# Shaping a minibinder for a DUF5606 protein

A tryptophan, the largest of side chains, sits on a helix at the binding site of a DUF5606 domain-containing protein from a Bacteroidales bacterium. Nearby lie an exposed strand edge, acidic residues and a stretch of loop. Our binder has 66 residues. All structures and reported effects on binding come from computation, not experiment.

Target sequence: MSLKGILSIATYPGLYKHVAQAKNGLIVESIVDGKRTMAYATSRISALEDISIYTTDGDTKLSDVYKNIYNVLEGKPTPFAPKKAKDEELIELFAKALPNWDTDRVYVSDIKRAFSWYNILVEKGYVDGKDDEPEQKEAEAPAAEGEAAQEGGVKTRKRTRKKAADTDAEANAEAPKAE

Starting binder: PSEEEIFNPYGGLYISEPSESSFQIHMYLLKELEKKGELSPEEEEAYYYRLYYIRYYLEEKRRRNQ

Computed backbone of the complex, before any changes:
């Protein structure tokens, strides 16, 4: 199992793969629906293979956490929608996969994000419970699921009353503001 | 921008070991920003975000080769 090539892009829903370089940005493809779009030179892009989760005695790579989640769930997606689940359900499941997680540094919103990504990745075959492999190749291309609703791009609105509130995307597309 | 903001973009999910593929992406986007010359505040923040990411990767690579 390898998270190689999987990208999180701030304000973009879901997860992406790099397709090509373009002027002023990158062409990326949504893992969720197969649609291509552009990430710009100002976009905050994070590769999931670079990410770890704090624990009380160090940290653990996200790929290893997902291996544990996969084993706990017997290869299935979470039994709840992460963004709608009660905090207790999220924490109970997360603690089964990572019992020593650092409760002072990891928040419930981080747990929701991790499970939302897991659900995308396990459904598309990127997470399979095996150890990381050197030179991991990408999972086979999944069939596209025509689900193109962008969640919100809305918040930037026009000005009237806008507070922070309102987004419910858990797939890291939650950061609707740049300063 | 502080290095902590750059390497902890999601709070408890943090950038721990930059990969070579991340390095290539950030290098490319840094060069695209450099072509502009004068940068807006948003572009300047993005420039430093990528510069710190690239520096971290190079430091980790050098540490491993030592």
């Amino acid at each position: 199992m390898s998270l190689k090539g999987i990208l999180s892009i701030a304000t973009y829903p879901g997860l992406y793969k790099h397709v090509a370089q373009a002027k002023n940005g990158l062409i990326v493809e949504s893992i969720v629906d197969g649609k291509r779009t552009m990430a710009y030179a100002t976009s905050r892009i994070s590769a999931l293979e670079d990410i770890s989760i704090y624990t009380t005695d160090g940290d653990t790579k996200l790929s290893d956490v997902y291996k544990n989640i996969y084993n706990v769930l017997e290869g299935k997606p979470t039994p709840f929608a992460p963004k709608k689940a009660k905090d207790e359900e999220l924490i109970e499941l997360f603690a089964k996969a990572l019992p020593n997680w650092d409760t002072d540094r990891v928040y419930v919103s981080d747990i929701k994000r991790a499970f939302s990504w897991y659900n995308i990745l396990v459904e598309k075959g990127y997470v399979d419970g095996k150890d990381d492999e050197p030179e991991q190749k990408e999972a086979e291309a999944p069939a596209a699921e025509g689900e193109a609703a962008q969640e919100g791009g809305v918040k930037t609105r026009k000005r009237t009353r806008k507070k922070a509130a309102d987004t419910d995307a858990e797939a890291n597309a939650e950061a609707p503001k740049a300063e | 921008p502080s290095e902590e903001e750059i390497f902890n973009p999601y709070g408890g999910l943090y950038i721990s070991e930059p990969s070579e593929s991340s390095f290539q992406i950030h290098m490319y986007l840094l060069k695209e920003l450099e072509k502009k010359g004068e940068l807006s505040p948003e572009e300047e923040e993005a420039y430093y975000y990528r510069l710190y990411y690239i520096r971290y990767y190079l430091e980790e690579k050098r540490r491993r080769n030592q």

The binder's short strand pairs with the target around S52, while its L13 lies against the target's tryptophan, W117. The binder's second and third helices reach toward target L26 and T42. Each variant is compared with the working design, the best so far.

## H26N and Y53F

What happens when binder H26 shrinks and Y53 loses its hydroxyl?

Prediction: The modelled interface holds steady. Position 26 gives up a faint contact with target I45, and phenylalanine cannot keep the tyrosine's hydrogen bond to target D50. That bond appears dispensable. The starting binder stays.

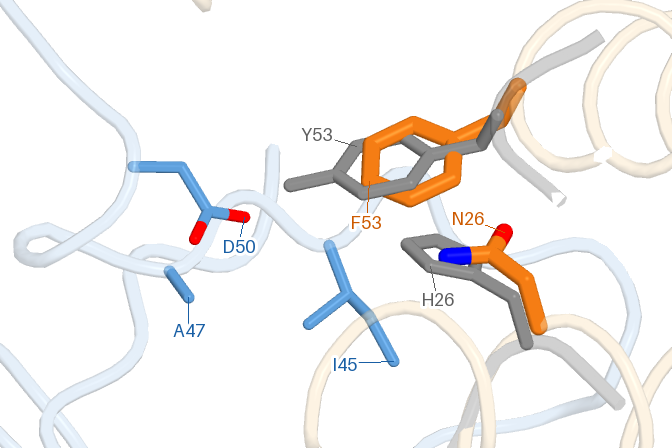
Y53F and H26N near target I45, A47 and D50, with old side chains gray, new ones orange and target residues blue. In every panel, a dashed line is a polar contact in that particular model; the text goes by what most predictions agree on, which may be fewer bonds.

## I15L, S21P and Y53D

How do a strand leucine, a helix proline and an aspartate fare together?

Prediction: The variant comes out behind and is dropped. Binder L15 still touches target D50, but P21 and D53 lose hydrogen bonds to target E49 and D50, and binder L13 leaves target W117. Proline's rigidity or added negative charge near an acidic surface could be responsible.

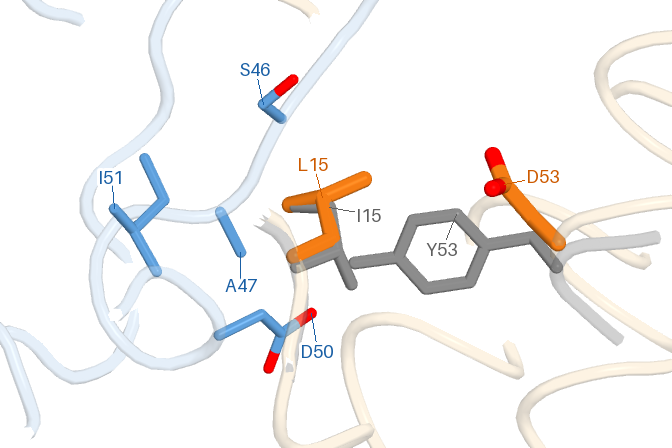
I15L and Y53D beside target S46, A47, D50 and I51.

## Y14F and E42Q

Does the binder need its strand tyrosine's hydroxyl, or the charge at position 42?

Prediction: Expected affinity hardly moves, and neither replacement is kept. F14 loses the hydrogen bond to target D59 but retains backbone pairing with target S52 and ring contact with target Y54, which may matter more. Binder Q42 only grazes target T42.

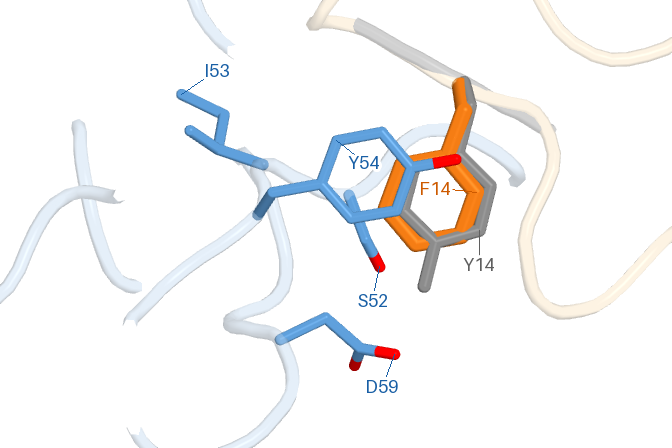
Y14F with target S52, I53, Y54 and D59.

## S21D and E32P

What do an acid and a proline do in the binder's second helix?

Prediction: The variant finishes level and is set aside. D21 forms a salt bridge with target K4 but sits near the like-charged target E49, formerly a hydrogen-bond partner. P32 trades target N24 for A41. Gains and losses may cancel.

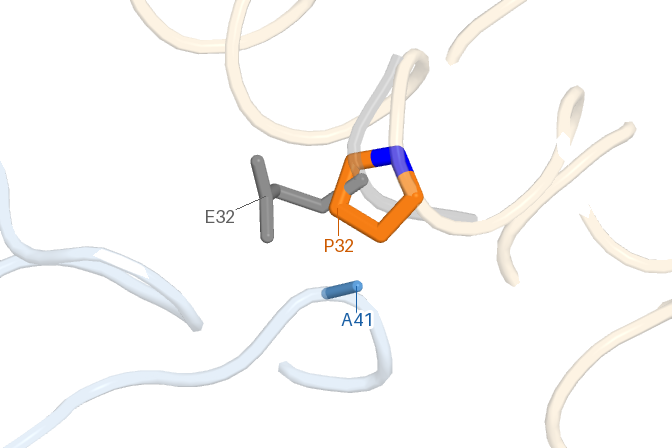
E32P near target A41.

## E17Y

Is there a use for an aromatic ring in the loop after the binder's strand?

Prediction: The modelled interface is essentially unchanged, so E17 stays. Its backbone hydrogen bond with target D50 disappears, and tyrosine merely brushes target D50 and K61. This position seems peripheral.

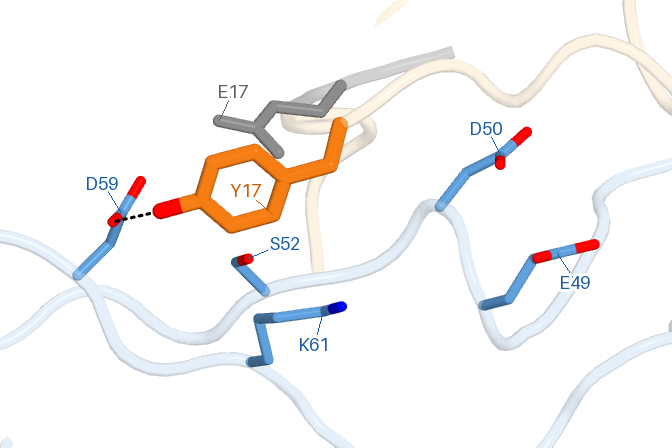
E17Y near target E49, D50, S52, D59 and K61.

## Y28N and R50L

What follows from shortening two of the binder's helical side chains?

Prediction: The variant neither gains nor loses, and is not adopted. N28 hydrogen-bonds to target Q21 but loses target A22 and L26, while L50 cannot make arginine's bonds to the backbone of target A41 and S43. The binder shifts, and new contacts, including a bond from its H26 to the target I45 backbone, may compensate.

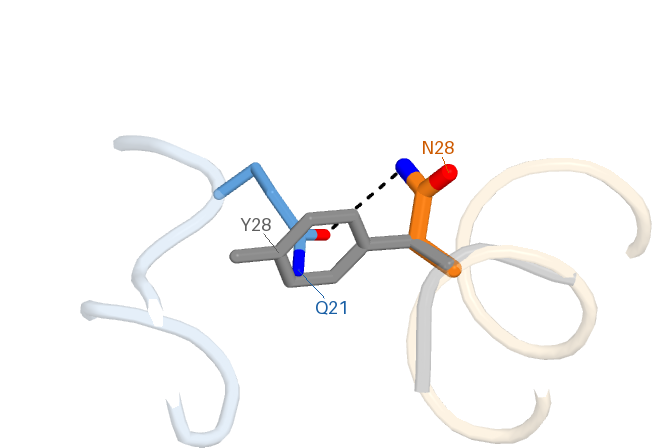
Y28N beside target Q21.

## N8H and S22I

How does the interface respond to a histidine in the binder's first loop and an isoleucine in its second helix?

Prediction: The modelled interface improves, and both replacements enter the working design. H8 keeps the hydrogen bond to target Y54 and adds ring contact. I22 exchanges serine's bond to target D50 for packing against target I45, S46 and A47. The added packing plausibly outweighs contacts lost as the binder shifts, though neither replacement can claim the gain alone.

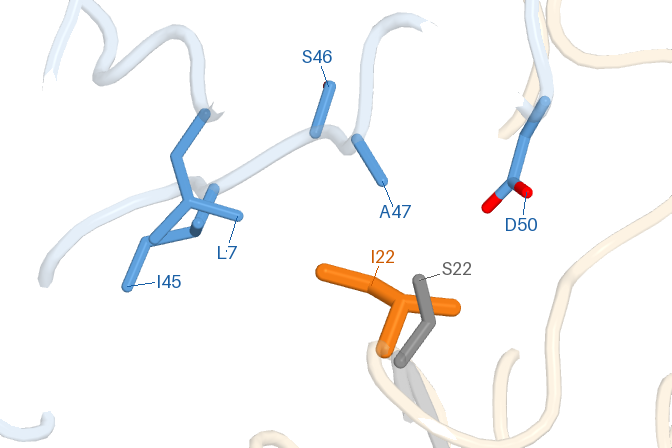
S22I among target L7, I45, S46, A47 and D50.

## I22V

Does one carbon fewer matter at binder position 22?

Prediction: Affinity is expected to stay about the same. Valine reaches target A47 but no longer I45 or S46, suggesting that a smaller branched side chain suffices. I22 remains.

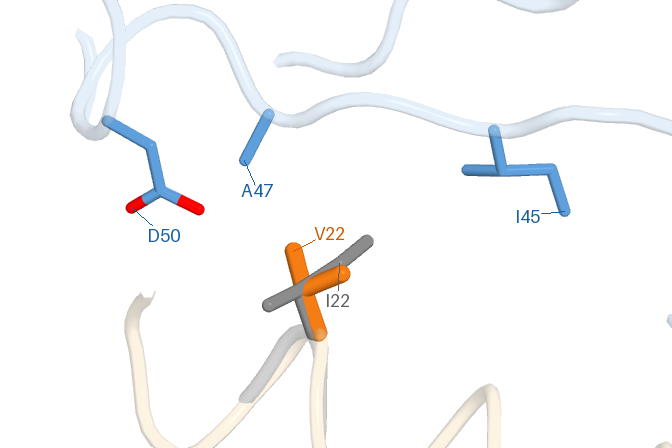
I22V near target I45, A47 and D50.

## K61L

What if a lysine late in the binder's third helix becomes leucine?

Prediction: The result is a tie, so the lysine stays. The binder moves, but neither side chain makes a lasting contact with the target.

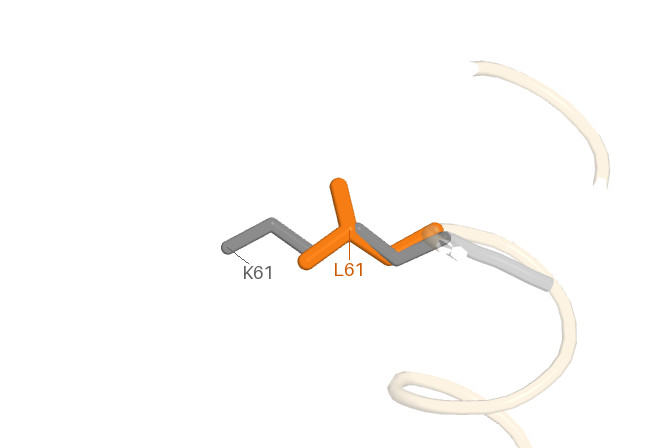
K61L, with no target residue close enough to draw.

## M27Y, R50H and L51Y

What comes of adding three rings to the binder's helices?

Prediction: The variant comes out ahead and becomes the working design. H50 keeps the hydrogen bond to the target A41 backbone but not to S43, and neither tyrosine steadily touches the target. The binder settles differently, returning its L13 to target W117. That may help, but the replaced residues' own contacts do not explain the gain.

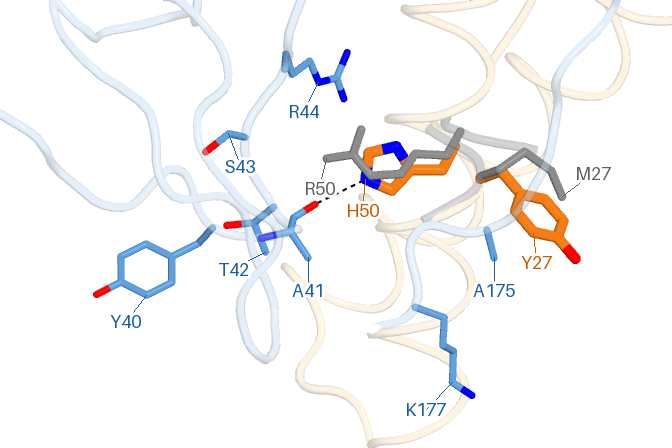
R50H and M27Y, with the target stretch from Y40 to R44.

## Y10T and G11H

Can the binder's first loop give up one ring and gain another next door?

Prediction: The modelled interface deteriorates, and the variant is rejected. Y10 had hydrogen-bonded to target S8 and rested against target R113 and W117. T10 and H11 turn to target R105 instead, with H11 also meeting target Y107, while binder H8 loses target Y54. The new contacts seem a poor substitute.

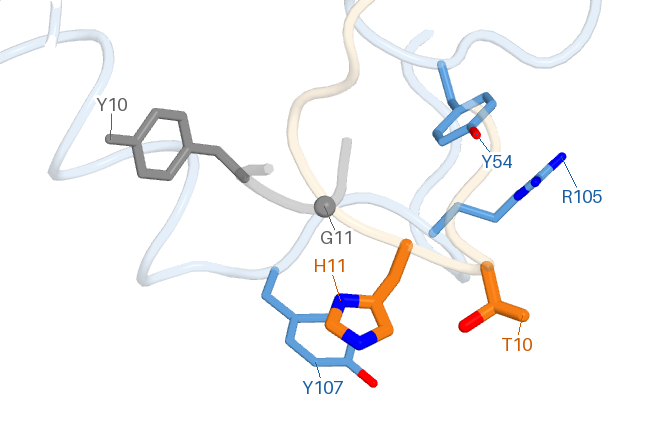
Y10T and G11H near target Y54, R105 and Y107.

## L13F, S16N and L29E

How do a larger strand residue, a loop amide and a helix acid combine?

Prediction: The set is expected to reduce affinity sharply and is discarded. Binder F13 keeps leucine's partners and adds target I51. N16 retains backbone pairing with target D50 but loses serine's other bonds to target D50 and S52. E29 places a charge against the nonpolar target G25, L26 and A41. Lost bonds, a sheltered charge or crowding could each contribute.

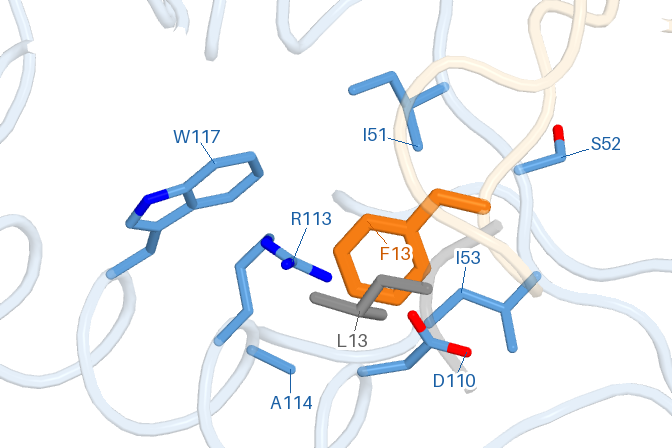
L13F among target I51, I53, D110, R113, A114 and W117.

## P9N, I25F and E32F

What happens with a more flexible binder loop and two phenylalanines on the second helix?

Prediction: The variant falls far behind and is not kept. Position 9 touches the target only lightly either way. F25 exchanges target L7 for H18, and F32 spreads over target K23, N24 and A41 but loses the hydrogen bond to the N24 backbone. Extra bulk or a looser loop may unsettle the fit, though the contacts leave the size of the drop unexplained.

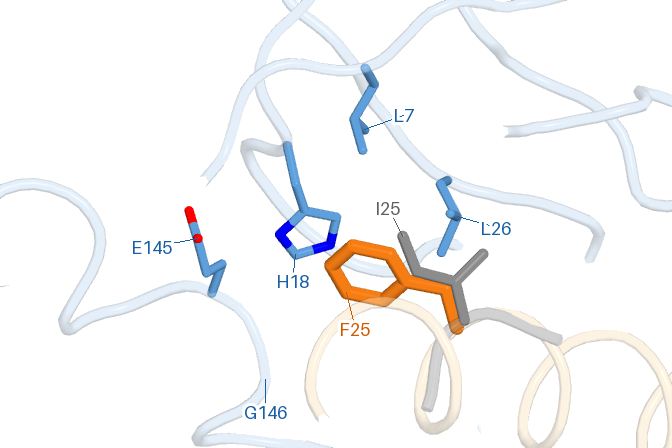
I25F near target L7, H18 and L26.

## L13Y, L29F and E32S

Do aromatics suit two of the binder's leucine positions when E32 also shrinks?

Prediction: The modelled interface deteriorates severely, leaving the working design in place. Y13 gains bonds to the backbone of target D110 and A114, and F29 reaches target Y40, but S32 loses target N24. Binder I22 also slips off target I45 and S46. The larger rings may push the binder out of position.

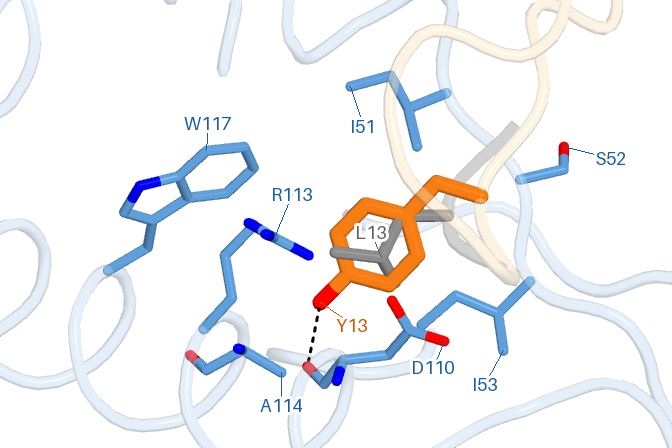
L13Y among target I51, I53, D110, R113, A114 and W117.

## H26Y

What does tyrosine do in place of histidine in the binder's second helix?

Prediction: The replacement is expected to enhance affinity and is carried forward. Histidine only skimmed target I45, whereas tyrosine lies against it and hydrogen-bonds to its backbone. As the sole change, it earns the credit, probably through its longer reach and hydroxyl.

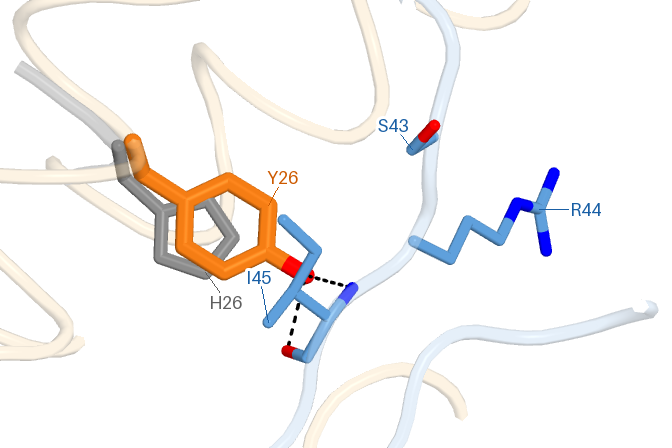
H26Y beside target S43, R44 and I45.

## I15A, Y26F and L33A

What if the binder loses that hydroxyl while two nonpolar residues shrink to alanine?

Prediction: The variant comes out far behind and is dropped. F26 still touches target I45 but cannot bond to its backbone. A15 and A33 keep their predecessors' partners, target D50 and A41, while binder S16 loses a bond to target D50. The missing hydroxyl is one suspect, but the alanines might also weaken the binder's own packing.

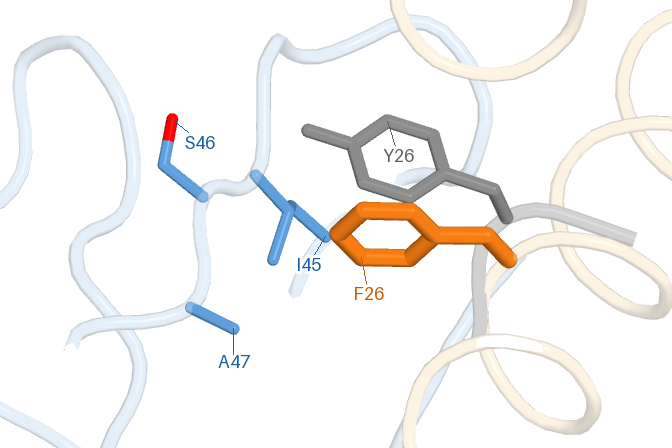
Y26F near target I45, S46 and A47.

## The resulting design

The best design carries N8H, S22I, H26Y, M27Y, R50H and L51Y. It comes out far ahead of the start in the prediction, with a confidently modelled interface.

Final binder: PSEEEIFHPYGGLYISEPSESIFQIYYYLLKELEKKGELSPEEEEAYYYHYYYIRYYLEEKRRRNQ

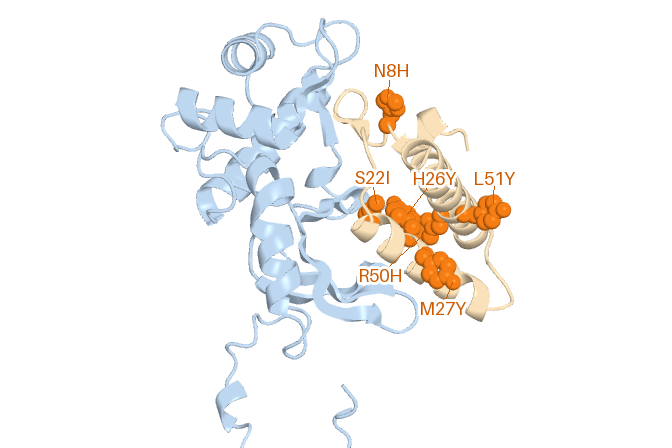
The final complex, with the target pale blue, the binder pale orange and side chains that differ from the start as orange spheres.

## What this target wants

The predictions favor a binder strand paired with target S52, an aromatic at binder position 14, and a serine at 16 bonding to target D50 and S52. Near target R113 and W117, they favor binder Y10 and L13, with H8 against target Y54.

On the binder's second helix, the clearest preference is tyrosine at 26, offering both a ring and a backbone hydrogen bond to target I45. A branched nonpolar residue suits 22, while I25 and L29 cover target L26 and E32 bonds to target N24. On the third helix, H50 reaches the target A41 backbone. Binder positions 17 and 61 appear tolerant.

The predictions discourage aromatics at binder positions 13, 25 and 29, a charge at 29, and removal of the tyrosine at 10 or 26. These warnings all come from combined replacements, so each remains an inference.